Designing a minibinder for an OmpA family protein

The target is an OmpA family protein from Betaproteobacteria, and the sequence used here may be just one domain of it.

Target sequence: MTPGDEIRGVASASPSPSNDLADKVKGLNLEVVIAVGHTDSVGSDAYNEKLSVKRSEAVKAYLADKGIDASKIYTEGKGEKQPVADNKSADGRAQNRRVEIEVVGTRAK

The starting design is an 89-residue minibinder: SDDDDKYVRFNLKIKIPDPNAIPMVFLRTGVNAEVKKKGDRFVGRILKKNLPKEFKEKGKRVPVFVLFEQDGKLLANEVFFKRKKDDDD

In silico complex, binder last:
Amino acid sequence: MTPGDEIRGVASASPSPSNDLADKVKGLNLEVVIAVGHTDSVGSDAYNEKLSVKRSEAVKAYLADKGIDASKIYTEGKGEKQPVADNKSADGRAQNRRVEIEVVGTRAK
Amino acid sequence: SDDDDKYVRFNLKIKIPDPNAIPMVFLRTGVNAEVKKKGDRFVGRILKKNLPKEFKEKGKRVPVFVLFEQDGKLLANEVFFKRKKDDDD
Repeated sequence: MTPGDEIRGVASASPSPSNDLADKVKGLNLEVVIAVGHTDSVGSDAYNEKLSVKRSEAVKAYLADKGIDASKIYTEGKGEKQPVADNKSADGRAQNRRVEIEVVGTRAK
Repeated sequence: SDDDDKYVRFNLKIKIPDPNAIPMVFLRTGVNAEVKKKGDRFVGRILKKNLPKEFKEKGKRVPVFVLFEQDGKLLANEVFFKRKKDDDD
């Protein structure tokens, strides 16, 4: 079964979000963010290269909307060439459909 | 509740290294899902009006990113949910 079955009927008050990510970037002098997109092995190499770039660009757009300077966010797509899990299993393919994000910075003075 | 018709809802069964963290979940367009923890899973919802045009059709698979921290890096997995045919526009 794939993750993420739809469930109806739960109204939620917005809970206090985790403060963990905001705390980690607080006080950083941010130098660069690198977003590298990846795919599973389904589809052609050319298709997956384009898809991996689209994934990293979507993540860049999200981070920029959250206040990270877009000029410091670099994107790259690796297509299907760097799997982290077995492409012969559905679970492995799900793990390969990813963007890896590295945040590089120093403590602000 | 009467606001059920306004949202597309989904479950995430993901293991996050920090058990107290709530992952950020968003569409390729940057639209956020509201997310909360329910036991060992996360439940998300997105306003139907905020779905991109290409995913408004019933039966379409809707891709979402699930963003969390692992080993000092941020990782965004893309998972897919299928809209049920009886969701209203």

The site on the target combines a helical face bearing Arg55, Ala58, Val59 and Tyr62 with a strand running from Arg98 to Ile101. Nearby lie Leu21, Ala94, Gln95 and Arg97. Every structure and binding outcome here comes from computation, and nothing has been measured. Each variant carries one or more replacements in the binder and is compared with the parent, the best design up to that point.

1. Binder Leu67, on a strand, only grazes target Tyr62 and Ile101. With L67I, is binding tightened or loosened? Greatly loosened, by the look of the prediction, and the binder can no longer be placed reliably. Isoleucine branches closer to the backbone and may fit less well, but such light contacts do not explain so large a loss.

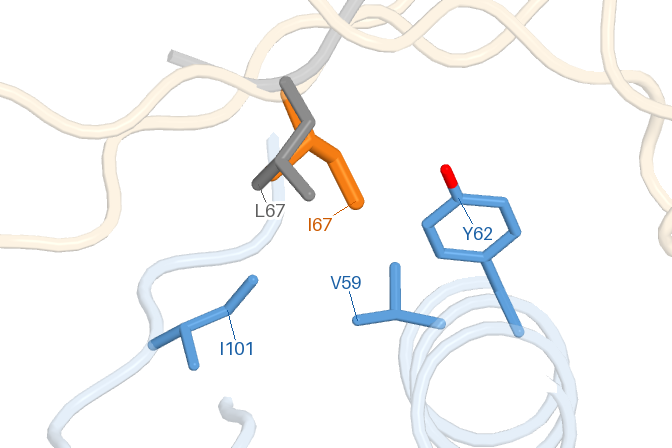
L67I laid onto the parent's pose near target Val59, Tyr62 and Ile101, with the old side chain gray, the new one orange and target residues blue. Dashes in these pictures mark polar contacts in a single prediction; the description keeps to bonds found in a majority of the models.

2. Binder Glu78 forms a salt bridge with target Arg55 and a backbone hydrogen bond with Arg97. Suppose E78A were introduced. What would happen to binding? It is predicted to weaken sharply, with no trustworthy arrangement of the complex. Alanine can still make backbone bonds but has no charge, so the missing salt bridge is the likely cause.

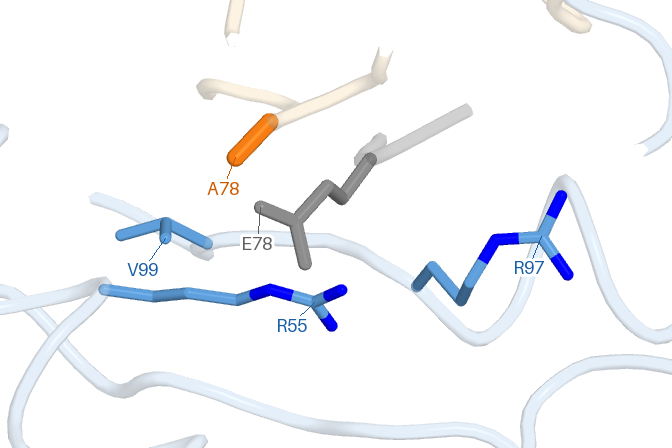
E78A beside target Arg55, Arg97 and Val99.

3. Binder Phe65 rests against target Arg55, Ala58 and Val59, Leu67 grazes Tyr62 and Ile101, and Glu34 and Lys84 have no lasting target contact. Does E34T+F65Q+L67I+K84Y retain less affinity than the parent? Yes, far less in the model, which finds no dependable pose. A polar glutamine may suit that patch poorly, but L67I was damaging alone, so we cannot single out position 65.

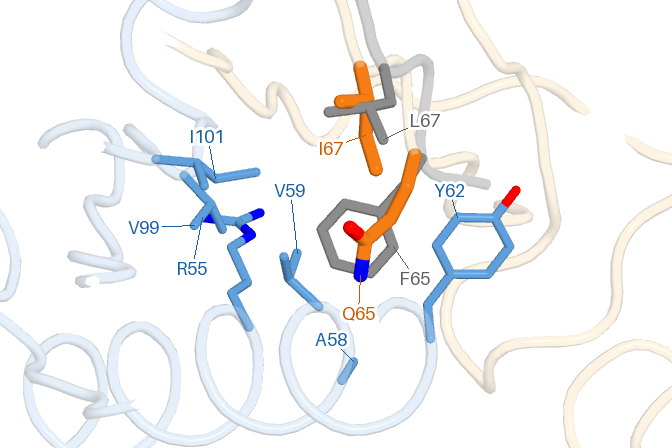
F65Q and L67I laid onto the parent's pose, with target Arg55, Ala58, Val59 and Tyr62.

4. Binder Asn77 brushes target Ala94, Gln95, Arg97 and Arg98. Does N77T tighten or loosen binding? The prediction is much looser binding, with the binder's position uncertain. Threonine is short and branches early, so it may be unable to offer a polar group where asparagine does.

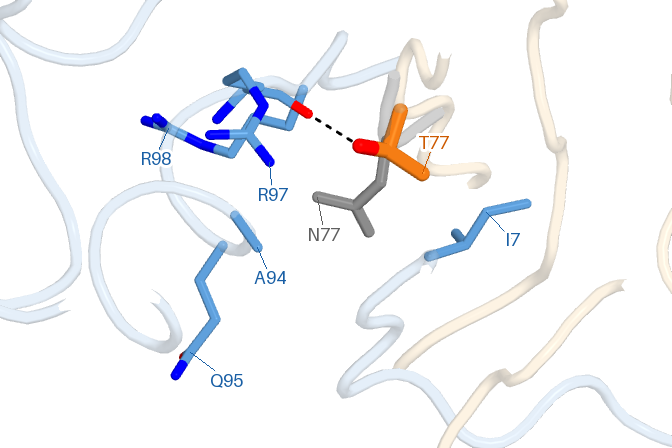
N77T among target Ala94, Gln95, Arg97 and Arg98.

5. Suppose the same Asn77, lightly touching the same target residues, underwent N77D. What then? Binding is expected to weaken greatly, and no reliable complex emerges. Aspartate keeps the shape but trades a hydrogen-bond donor for a negative charge. Despite the target's nearby arginines, this spot may prefer a donor.

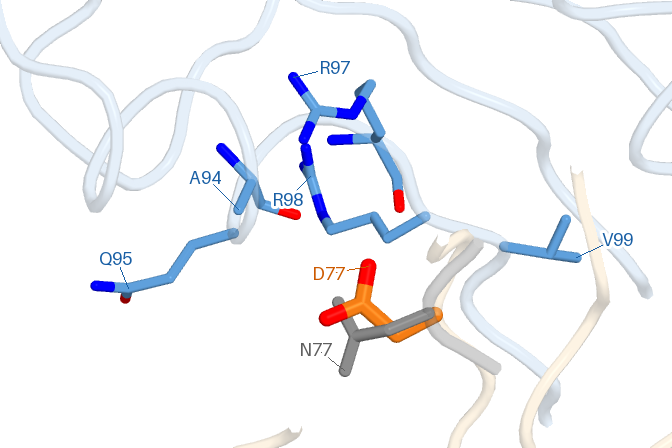
N77D laid onto the parent's pose near target Ala94, Gln95, Arg97 and Arg98.

6. Binder Ala76 makes a backbone hydrogen bond with target Val99. Does A76M retain less affinity? Yes, much less is predicted, and the docking becomes doubtful. Paired strands must lie close together, and a long methionine probably finds too little room there.

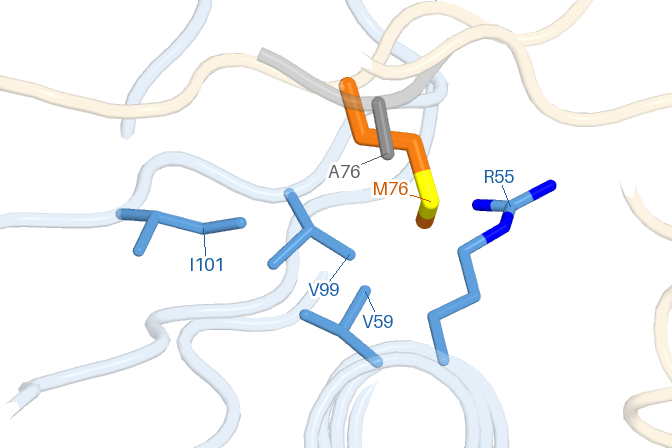
A76M with target Arg55, Val59, Val99 and Ile101.

7. Binder Arg28 sits near the like charge of target Arg55, Lys36 leans on Ser12, Glu69 has no stable partner, and Glu78 bonds to Arg55 and Arg97. With R28M+K36R+E69Y+E78D, is binding tighter or looser? Far looser, as modelled, without a credible pose. Any relief from removing the like charge is hidden. Shortening Glu78 is a suspect, though this variant cannot isolate it.

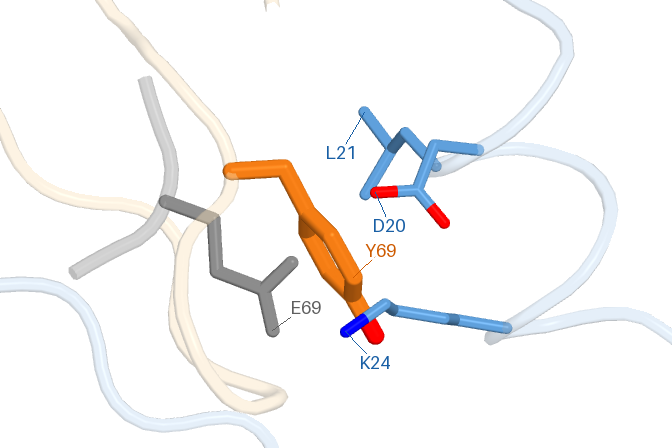
E69Y laid onto the parent's pose near target Asp20, Leu21 and Lys24.

8. Binder Asp5 and Lys84 make no consistent target contact, Phe10 skims target Gly4, and Glu78 pairs with Arg55. Suppose we introduce D5E+F10Y+E78A+K84R. What would happen? Predicted binding falls steeply, and the placement is again unreliable. E78A did this alone, and the other replacements evidently do not compensate.

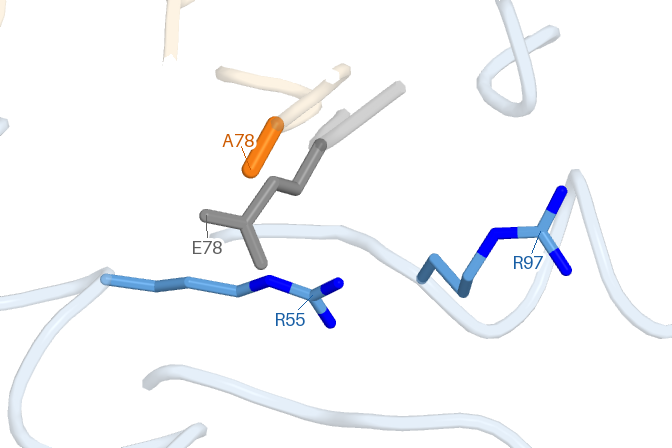
E78A with target Arg55 and Arg97.

9. Binder Asp4 just reaches target Gly9, Val8 and Phe81 have no regular contact, and Phe65 covers Arg55, Ala58 and Val59. Does D4Y+V8N+F65D+F81T retain less affinity? No, its computed affinity is about the same. The binder docks differently, with Asp65 forming a salt bridge to target Arg55 and the other new residues making no lasting contact. A charge pair may stand in for nonpolar packing, but in another pose and amid other changes. The starting design remains the parent.

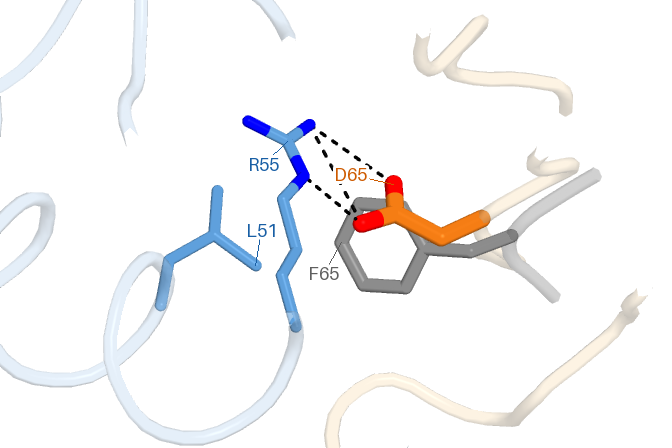
F65D with target Leu51 and Arg55, the old binder laid onto the new pose.

10. Return to binder Glu78, with its salt bridge to target Arg55 and backbone bond to Arg97. Is binding tightened or loosened by E78D alone? Heavily loosened, the prediction suggests, with no convincing pose. Aspartate keeps the charge but is one carbon shorter. Together with the alanine result, this implies that the position needs both charge and reach.

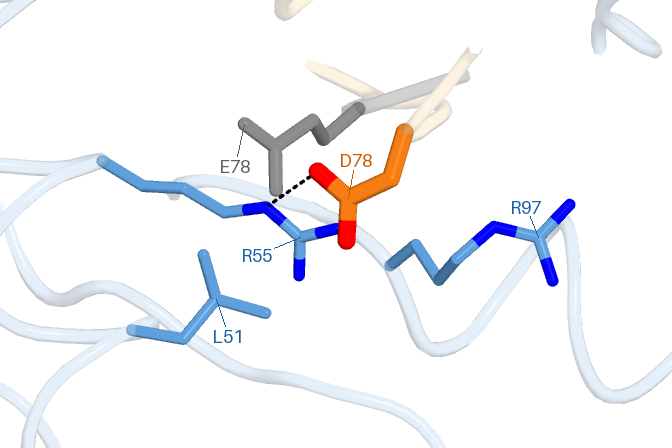
E78D near target Leu51, Arg55 and Arg97.

11. Binder Lys48 lies in a loop with no persistent target contact. Suppose K48L were introduced. What would happen to binding? It is predicted to improve. The pose shifts, yet Leu48 has no steady contact either, so the contacts do not explain the gain. This variant becomes the parent.

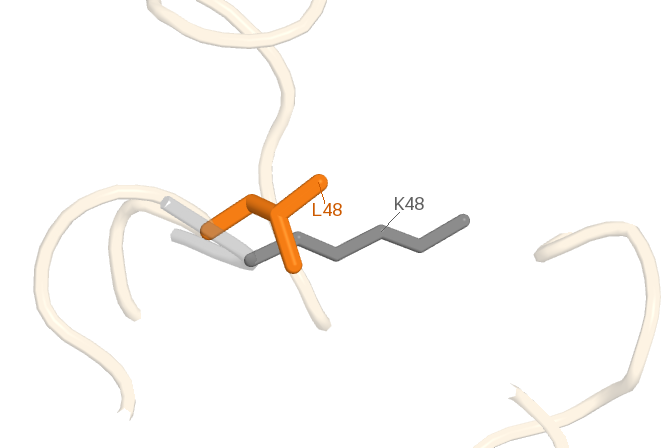
K48L, with no target residue close enough to be drawn.

12. In this parent, binder Lys13 brushes target Glu6, Pro17 lies against Val10 and Ser12, Gly30 grazes Tyr62, and Phe65 covers Arg55, Ala58 and Val59. Does K13A+P17K+G30D+F65L retain less affinity? Yes, far less by prediction, and the binder has no well-defined placement. Losing the packing of either ring could matter, but the causes cannot be separated.

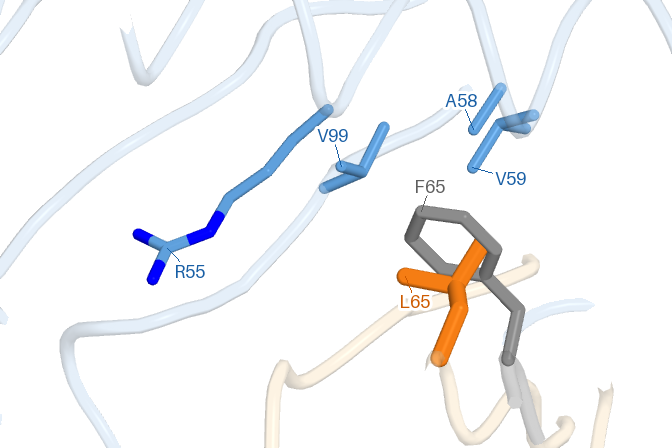
F65L with target Arg55, Ala58, Val59 and Val99.

13. Take binder Phe65 alone, seated on target Arg55, Ala58 and Val59. With F65I, is binding tightened or loosened? Loosened, by the look of the model. Ile65 only skims those residues, the pose shifts, and binder Asn32 loses its hydrogen bond to target Tyr62. In this docking arrangement, a broad ring seems to cover the helix better than a smaller, branched side chain.

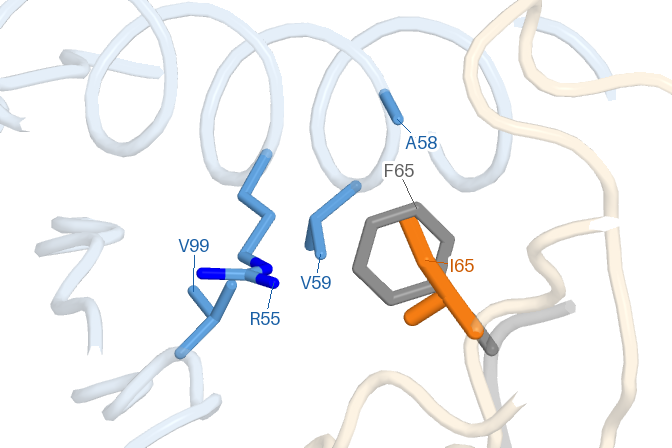
F65I with target Arg55, Ala58, Val59 and Val99.

14. Binder Asn77 now lightly touches target Ile7, Ala94, Gln95, Arg97 and Arg98. Suppose N77R were introduced. How would binding respond? It is expected to improve. In a shifted pose, Arg77 hydrogen-bonds to the backbone of target Ala94 and lies along Gln95. A long donor can probably reach a backbone carbonyl that threonine and aspartate could not serve. N77R joins K48L in the parent.

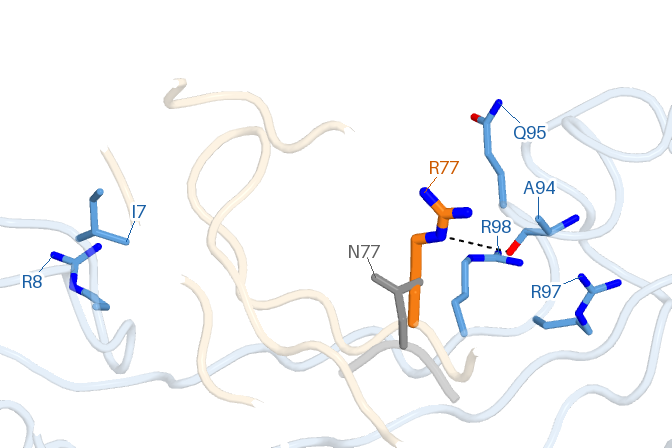
N77R among target Ala94, Gln95, Arg97 and Arg98.

15. Binder Gly30 grazes target Tyr62, while Asn32 hydrogen-bonds to it and presses against it. Binder Leu75 rests on target Arg98 and Glu100, and Arg77 engages Ala94 and Gln95. Does G30P+N32A+L75I+R77Q retain less affinity? No, it is predicted to hold more. The pose shifts, and Pro30 settles against target Ala61 and Tyr62, which Ala32 only brushes. Ile75 keeps the contact with target Glu100, and Gln77 nestles against Ala94 while preserving the bond to its backbone, suggesting that a positive charge is unnecessary there. Elsewhere, the backbone of binder Ile22 bonds to target Asn19, Met24 meets Asn19 too, and Phe26 gains contact with Val59. No single replacement can take the credit, and all four pass into the parent.

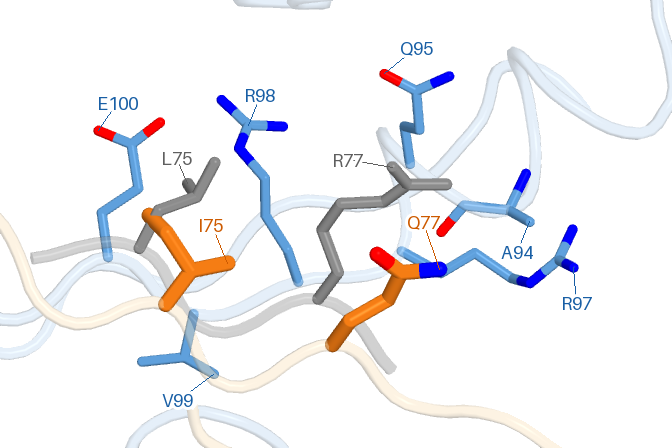
R77Q and L75I along target Ala94, Gln95, Arg98 and Glu100.

16. Binder Ala32 makes only glancing contact with target Tyr62. With A32P, is binding tightened or loosened? Seemingly neither, according to the prediction. Pro32 has no regular target contact, and binder Met24 comes away from target Asn19. Those contacts appear to contribute little here, and the parent stays.

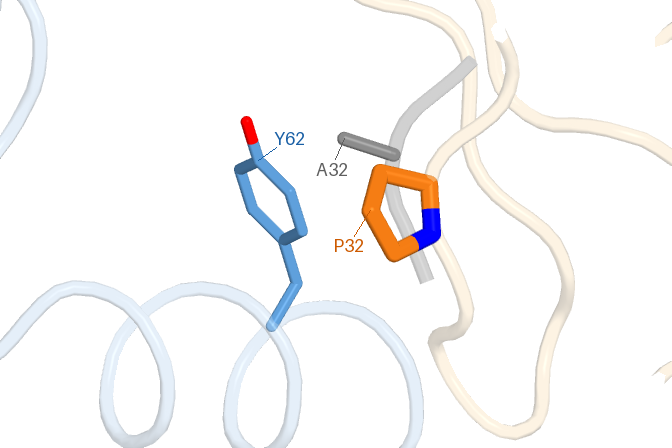
A32P near target Tyr62.

17. Binder Leu74 sits against target Val10, Leu21 and Ile101 and shares a backbone hydrogen bond with Ile101. Suppose L74H were introduced. What would happen? Little change in binding is predicted. His74 keeps the backbone bond and the contacts with target Leu21 and Ile101, though not Val10. Binder Leu67 gains target Leu21, while binder Met24 loses Asn19, Phe65 loses Val59, and Lys73 loses its salt bridge to Glu100. The histidine ring probably supplies enough surface to substitute for leucine. The parent is unchanged.

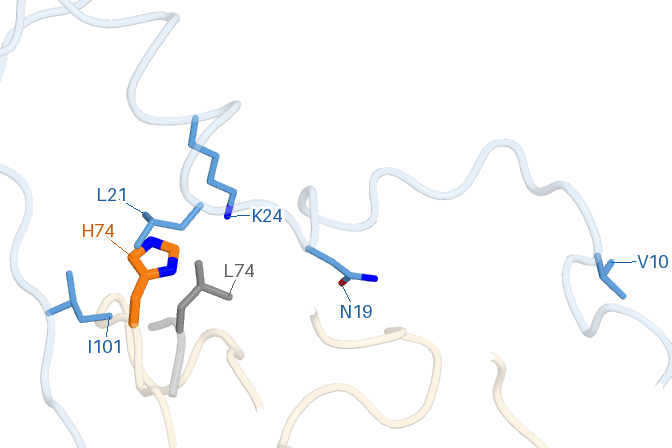
L74H with target Val10, Leu21 and Ile101.

18. Binder Ala76 still pairs with the backbone of target Val99. Does A76V retain less affinity than the parent? Yes, far less in the prediction. Val76 keeps that bond and adds contact with target Val59, while binder Pro30 gains Asp65 and Leu67 gains Leu21. However, binder Phe65 lifts off target Arg55 and Val59, and Gln77 no longer nestles against Ala94. As suspected with methionine, extra bulk here probably pushes neighbouring contacts apart. The replacement is not kept.

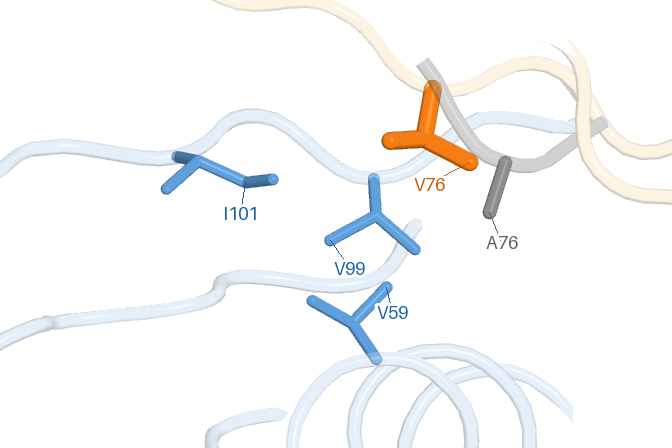
A76V with target Val59, Val99 and Ile101.

The best design overall is variant 15, which differs from the start by G30P+N32A+K48L+L75I+N77Q. Its predicted binding is far better than the starting design's, and its interface is modelled with confidence.

Final sequence: SDDDDKYVRFNLKIKIPDPNAIPMVFLRTPVAAEVKKKGDRFVGRILLKNLPKEFKEKGKRVPVFVLFEQDGKLIAQEVFFKRKKDDDD

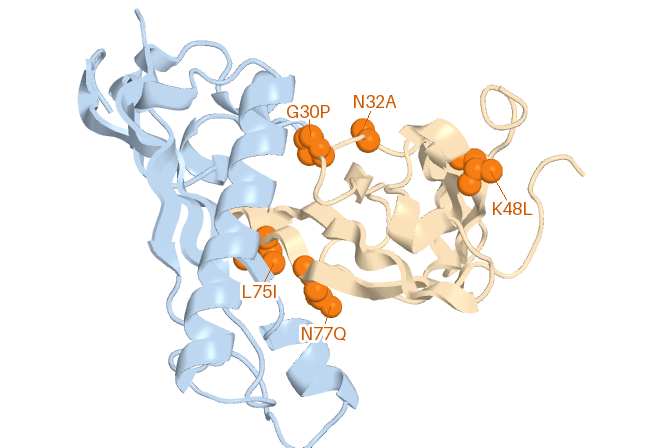
The whole final complex, with the target pale blue, the binder pale orange and the side chains that differ from the start as orange spheres.

What does this target want from a binder? The predictions favor a strand that pairs with the target's own, with binder positions 74, 76 and 78 bonding to the backbone of target Ile101, Val99 and Arg97. Along it, they favor leucine or histidine at 74 to cover target Leu21 and Ile101, a small alanine at 76, a long hydrogen-bond donor such as glutamine or arginine at 77 for the backbone of Ala94, and glutamate at 78 to reach Arg55.

Against the target's helix, the favored design sets binder Phe65 on Arg55, Ala58 and Val59, Phe26 on Val59 and Tyr62, and Pro30 on Ala61 and Tyr62, although neither of the last two was tested alone. Binder Glu69 and Lys73 add salt bridges to target Lys24 and Glu100, and Leu48 is favored for reasons the contacts do not reveal. In this pose, the predictions argue against extra bulk at 76, threonine or aspartate at 77, a shorter side chain at 78, and isoleucine at 65 or 67.